# A nanobody interface with a bacterial DUF2237 protein

The starting design was a nanobody (VHH) modelled against a bacterial DUF2237 domain-containing protein, with CDR1 beside a helical patch and CDR3 lying across several loops and a short strand. All structures and binding effects described here were computed, and only experiments could confirm them.

Target sequence: MADRNVLGGPLDPCGTEPLTGFYRDGCCSTGPQDLGRHTICGVVTAEFLAHQRSIGNDLSTPMPAYRFPGLVPGDRWCVTALNWLRAHEDGHACPVVLASTHEATLESVPLEVLRQYAVDVPDDLTDL

Starting nanobody: QVQLVESGGGLVQPGGSLRLSCAASGFSFDYFPMYWVRQPPGKGLEWVSGISASGGTTIYADSVEGRFTIIRDNDKKMVYLQMTSLKTEDTAVYYCAKGSDSLPGFGVLYEGQGTQVTVSS

Numbering is sequential along each chain and follows no antibody scheme. Residues belong to the nanobody unless marked as the target's.

S28, Y31 and F32 gathered around target I55, while P33, Y35, T57 and I59 surrounded target L35. In CDR3, D101 sat between target N57 and T80. Each design was compared with the parent sequence, the best one found up to that point.

## CDR1 and the central stretch of CDR3

The first design combined F27M and D101L. F27 had only grazed target I55 and G56, whereas D101 had hydrogen-bonded to target N57 and T80 through its side chain and to N57 and W77 through its backbone. The pair was predicted to destabilize the complex severely, and no reliable pose emerged. Leucine cannot make side-chain hydrogen bonds, a plausible cause, although F27M may have contributed.

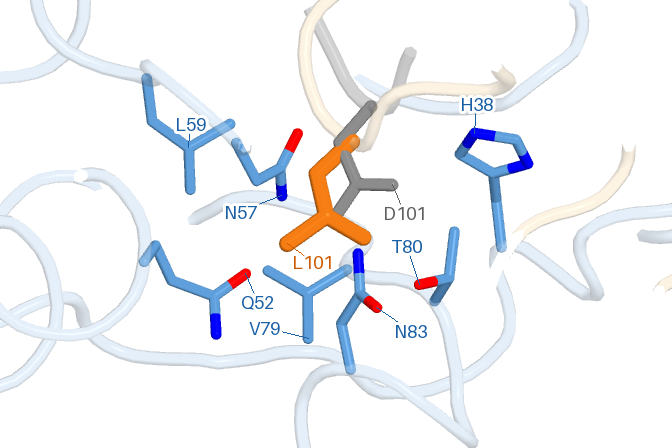
D101L, with the old side chain in gray, the new one in orange and target residues including N57, L59 and T80 in blue. Here and below, any dashes link polar atoms that lie close in one sampled model; only those that persist from model to model count as bonds in the text.

Next came S28P and F106L. S28 had rested against target I55 and shared a backbone hydrogen bond with it, and F106 had lain against target Q33. The modelled interface improved, and both substitutions entered the parent sequence. Both new residues kept their packing partners, although the hydrogen bond disappeared, as did the contact of F32 with target G56. Proline lacks an amide hydrogen but restricts the backbone, so it may have helped shape CDR1. Its effect could not be separated from that of leucine.

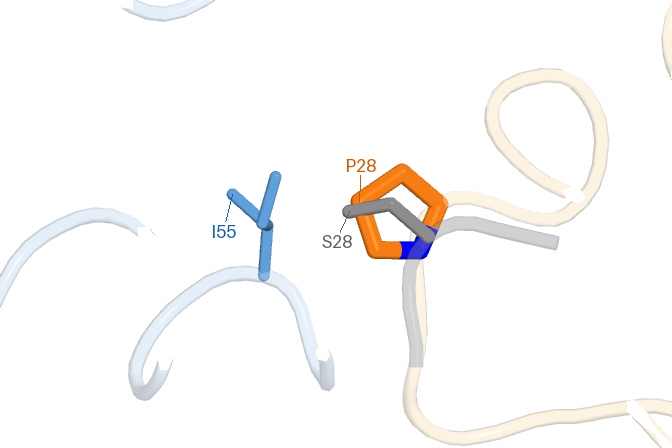
S28P beside target I55.

Y31F removed the hydroxyl from a ring that had leaned on target R86. This was predicted to diminish binding. F31 still met target R86 and also reached target L82, so the contacts did not explain the loss.

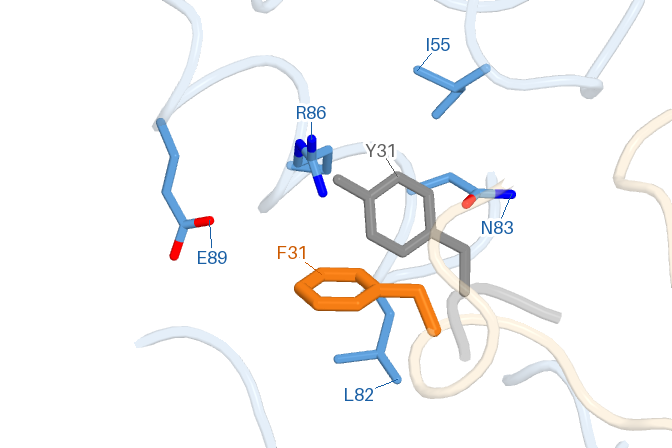
Y31F among target L82, R86 and E89.

D101Q placed a longer, neutral side chain where aspartate had bonded to target N57 and T80. The modelled interface deteriorated. Glutamine reached target Q52, L59 and V79 and still bonded to target W77 and the T80 backbone, but lost the hydrogen bonds to target N57 and the T80 side chain. Its polar end probably extended too far for those nearby partners.

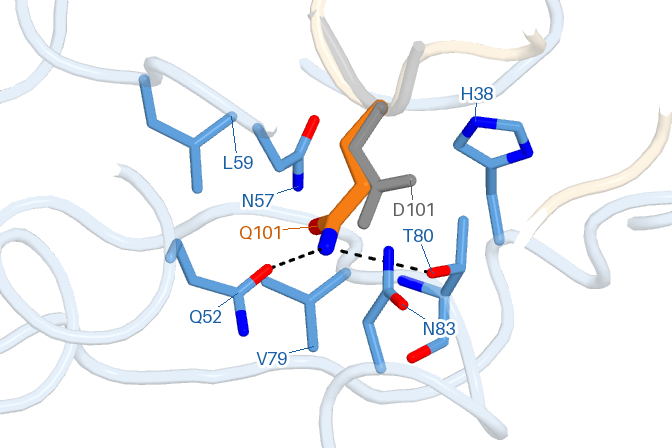
D101Q with target Q52, N57, V79 and T80.

F27V was then paired with G105I. F27 had brushed target I55, and G105 had formed a backbone-to-backbone hydrogen bond with target F22. The combination was predicted to be damaging. V27 stayed peripheral, while I105 kept the bond and added packing against target F22 and Y23. Other contacts appeared too, but L106 lost target Q33. Replacing a flexible glycine may have strained CDR3, or the smaller residue at 27 may have supported CDR1 less well.

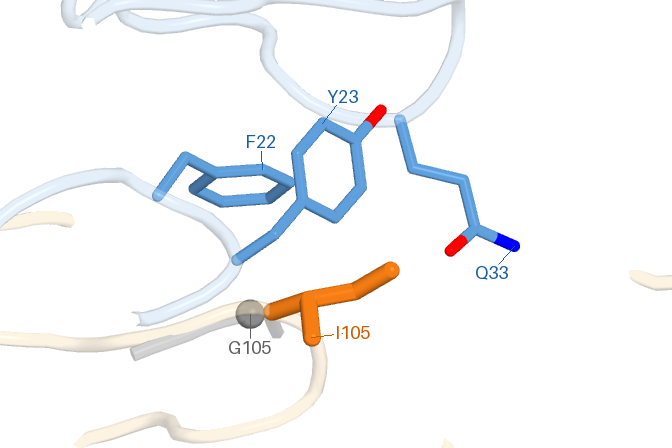
G105I near target F22, Y23 and Q33.

D101T and S102A changed adjacent residues. D101 had held the polar network around target N57 and T80, while S102 had touched target F68 and bonded through its backbone to target R24. Together they were predicted to boost binding, and both were carried forward. T101 preserved the hydrogen bonds, added one from its backbone to target H38 and packed against target L59 and V79. A102 kept serine's contacts. Elsewhere, Y31 bonded to target E89, the S100 backbone bonded to target H38, and P28 reached target R86. Threonine's hydroxyl and methyl groups plausibly suited this partly polar, partly hydrophobic site, though neither substitution was tested alone.

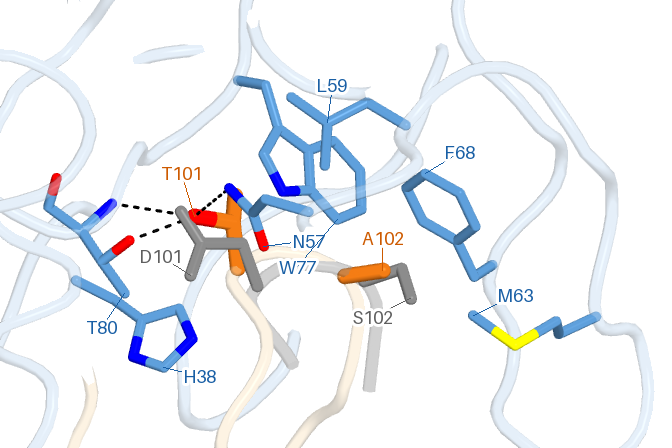
D101T and S102A with target H38, N57, L59, F68 and T80.

## Around target L35 and the flanks of CDR3

P33E introduced a negative charge where proline had rested on target L35 and G36. It was predicted to stabilize the complex and joined the parent sequence. E33 kept the same partners, while new hydrogen bonds linked S100 to target N57 and the V108 backbone to target Y66. Glutamate formed no salt bridge with the target, so the benefit may have come from a better seating of CDR3 or from longer-range electrostatics.

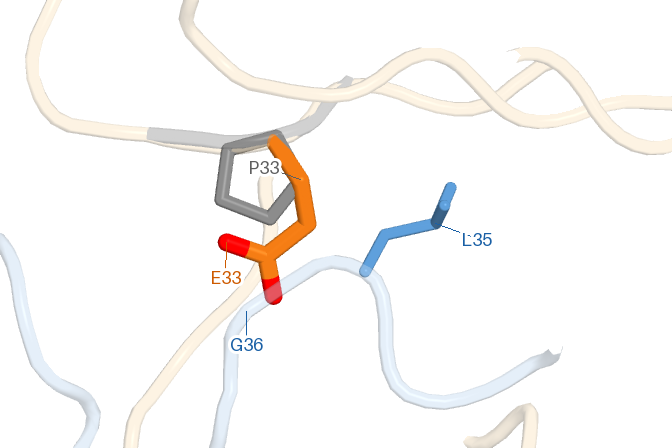
P33E beside target L35 and G36.

Another design carried S52F and S100T. S52 had scarcely reached target L35, and S100 had hydrogen-bonded to target H38 and N57. The modelled interface deteriorated sharply. Yet F52 packed against target L35 and R37, and T100 retained both bonds. The contacts offered no clear explanation, although added bulk at either position could have caused strain.

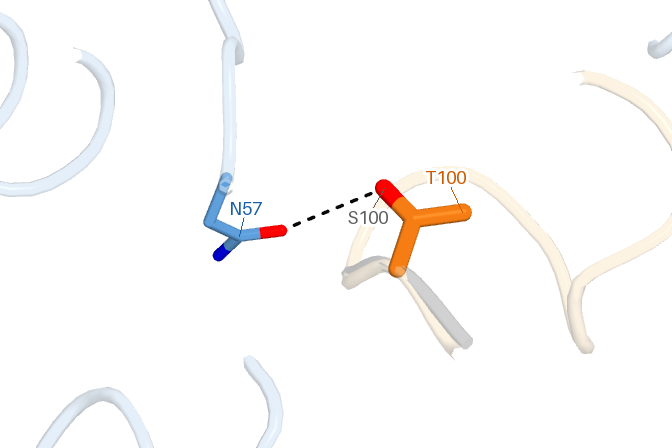
S100T next to target N57.

G107Y added an aromatic ring where glycine had made only glancing contact with target Y66. It was predicted to be tolerated, leaving binding essentially unchanged, and was not adopted. Y107 lay against target Y66, but the bonds from S100 to target N57 and from V108 to target Y66 were lost. The gain and the losses may have cancelled.

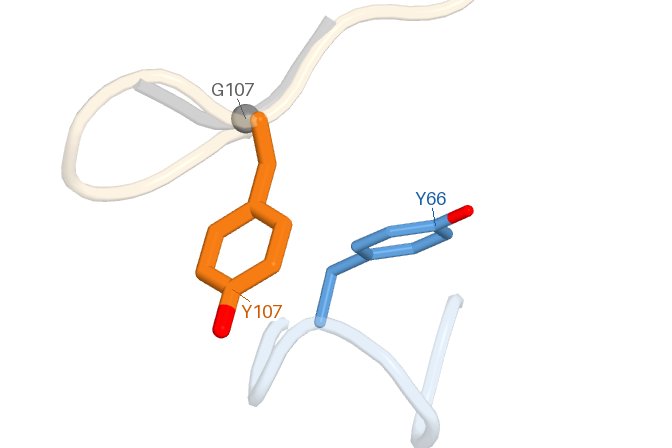
G107Y alongside target Y66.

G50Y and S100V replaced a glycine at the fringe of target L35 and the serine bonded to target H38 and N57. This design was predicted to be highly damaging, and the nanobody could not be placed with confidence. Valine lacks serine's hydroxyl and, like threonine, branches close to the backbone, which may have fitted poorly. A tyrosine in the space of a glycine could equally have been responsible.

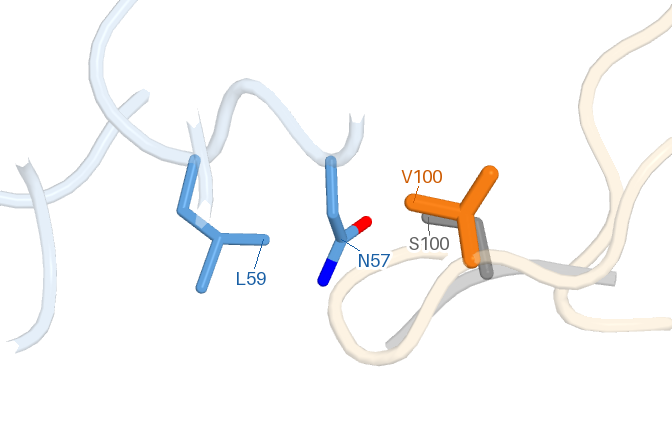
S100V near target N57 and L59.

## Polar contacts and packing in CDR3 and CDR1

K98L changed a residue at the base of CDR3 whose amino group had hydrogen-bonded to the backbone of target G56. This single substitution was predicted to diminish binding greatly. L98 found no lasting partner on the target. F32 lost target N83 and V108 lost its bond to target Y66, although T101 gained one to target N83. Lysine's long reach and donor group probably helped hold both loops in position.

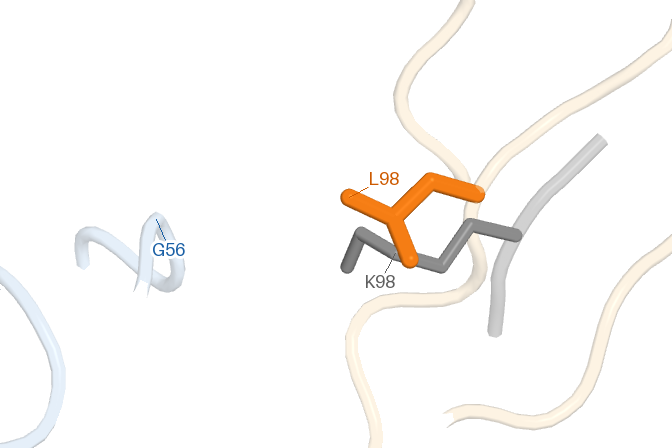
K98L opposite target G56.

Y31D was combined with A102F. Y31 had packed along target L82, R86 and E89, hydrogen-bonding to the last, while A102 had contacted target R24 and F68. The pair was predicted to destabilize the complex strongly. D31 made a salt bridge with target R86 but gave up its other partners. F102 added target M63, while neighbouring T101 exchanged its bond to the target T80 backbone for one to target N83. Either the lost tyrosine contacts or a displaced T101 could have outweighed the gains.

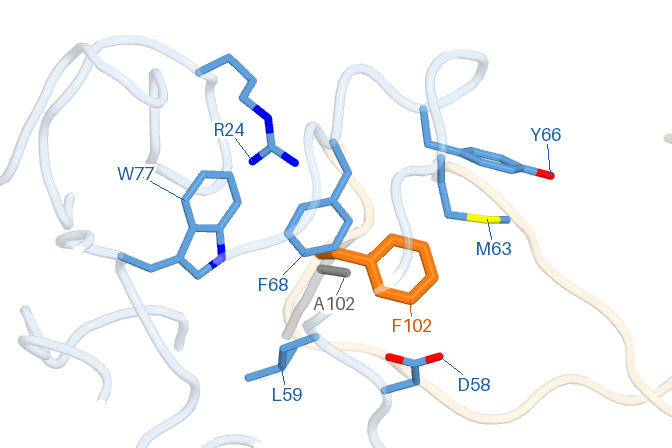
A102F among target R24, M63, Y66 and F68.

E33Q and T101V roughly preserved shape while changing chemistry. E33 had lain against target L35 and G36, and the T101 hydroxyl had bonded to target N57 and T80. The modelled interface deteriorated badly. Glutamine kept glutamate's packing, and V101 packed broadly, but its side chain could form no hydrogen bonds and its backbone bond to target H38 vanished. The missing hydroxyl was a likely cause, with the lost charge at 33 possibly adding to it.

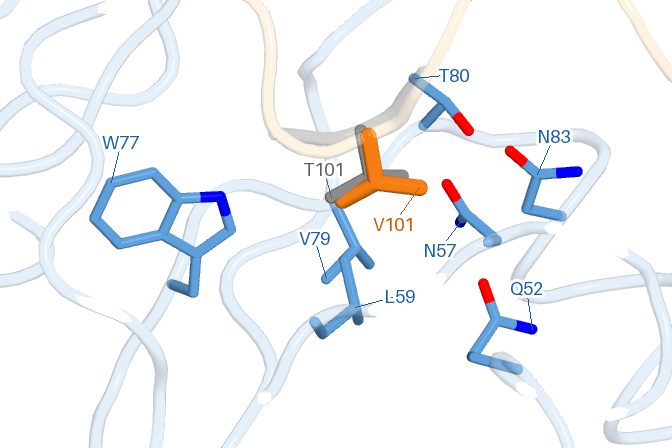
T101V surrounded by target N57, L59, V79, T80 and N83.

T101H and P104D altered that same hydrogen-bonding threonine and a proline that had rested against target R24 and Y66. They were predicted to diminish binding steeply. H101 retained only target N57 and L59. D104 gained a salt bridge with target R67 but left target Y66, and both S100 and L103 lost hydrogen bonds. Histidine may have been too large, and removing proline may have loosened the loop.

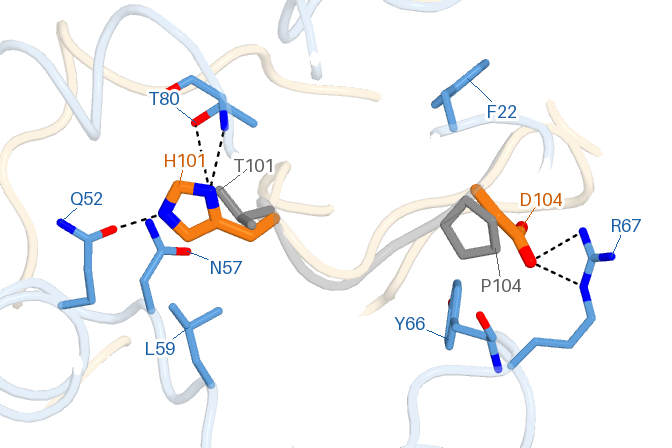
T101H and P104D with target N57, L59, Y66 and R67.

E33K reversed the charge of the residue lying on target L35 and G36. The reversal was predicted to be severely damaging, and it yielded no dependable pose. Since neutral proline had been accommodated here, an acid was not essential. Lysine's length or positive charge, perhaps repelled by target R37, was the likelier problem.

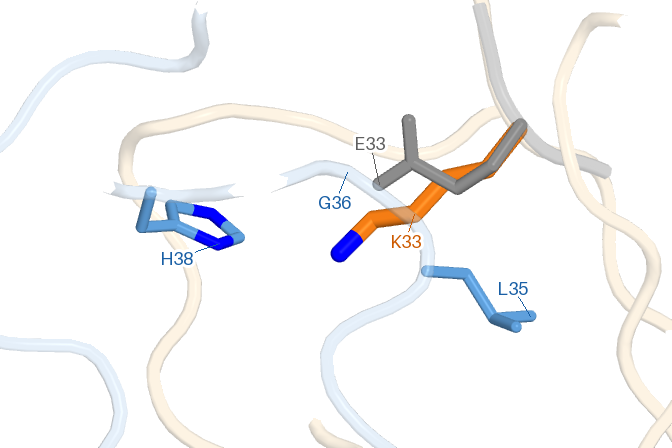
E33K near target L35, G36 and H38.

A102Y enlarged the alanine that had touched target F68 and bonded through its backbone to target R24. On its own, it was predicted to destabilize the complex greatly. Y102 kept those contacts and reached target M63, but T101 again traded the target T80 backbone for target N83, and L103 lost its bond to target H38. The resemblance to A102F suggested that a ring here disturbed the neighbouring hydrogen bonds.

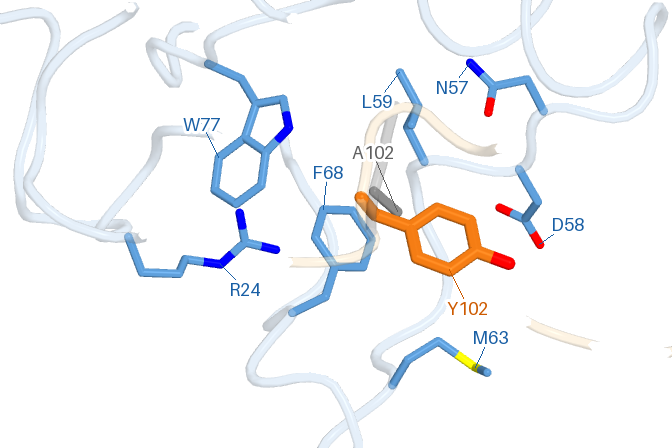
A102Y among target R24, M63, F68 and W77.

P28D and F32S both fell in CDR1, where P28 had touched target I55 and R86, and F32 had covered target G56, N57 and N83. The modelled interface deteriorated. D28 formed a salt bridge with target R86 and restored the backbone bond to target I55, but S32 had no persistent contact. K98 lost its bond to target G56, and T101 lost its backbone bonds to target H38 and N57. The F32 ring may have braced CDR3, although the loss of proline could also have mattered.

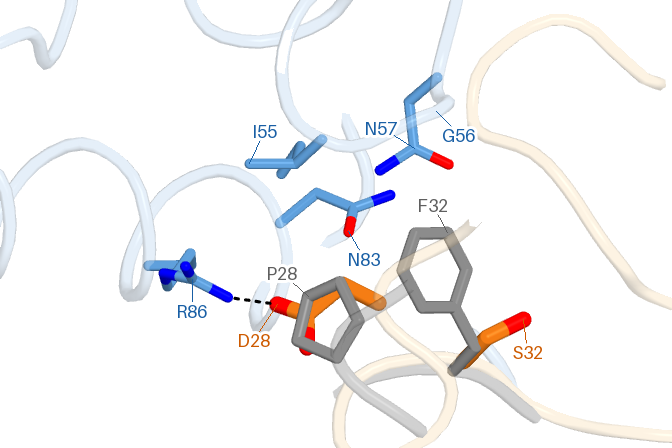
P28D and F32S with target I55, G56, N57, N83 and R86.

## The interface as a whole

The best design carried S28P, P33E, D101T, S102A and F106L. It was predicted to bind far better than the starting nanobody, with a confidently modelled interface.

Final nanobody: QVQLVESGGGLVQPGGSLRLSCAASGFPFDYFEMYWVRQPPGKGLEWVSGISASGGTTIYADSVEGRFTIIRDNDKKMVYLQMTSLKTEDTAVYYCAKGSTALPGLGVLYEGQGTQVTVSS

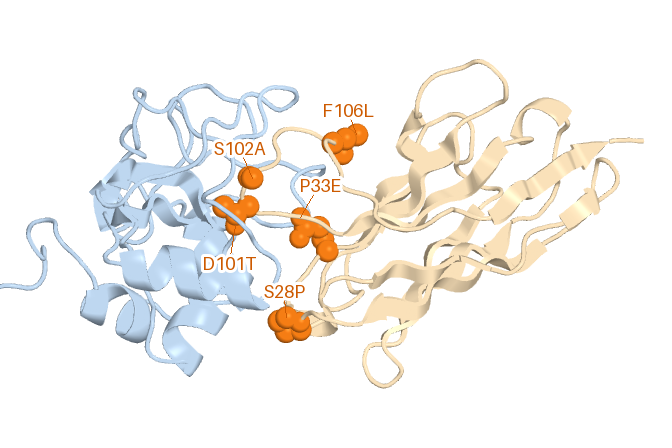
The final complex, with the target in pale blue, the nanobody in pale orange and the side chains that differ from the start as orange spheres.

The predictions favored a compact, hydrogen-bonding centre in CDR3: serine at 100, a short polar residue such as threonine at 101 facing target N57 and T80, and a small residue at 102. Around it, they favored lysine at 98 to reach target G56, tyrosine at 31 against the helical patch, and glutamate at 33 beside target L35. Support for proline at 28 and 104, phenylalanine at 32, glycine at 105 and leucine at 106 was less direct, coming only from paired substitutions.

The models argued against long or purely hydrophobic side chains at 101, aromatic rings at 102, lysine at 33 and leucine at 98, as well as rings at 50 or 52 combined with branching at 100. On this target, extra packing or a new salt bridge did not improve predicted binding when the hydrogen bonds around positions 98 to 103 were disrupted.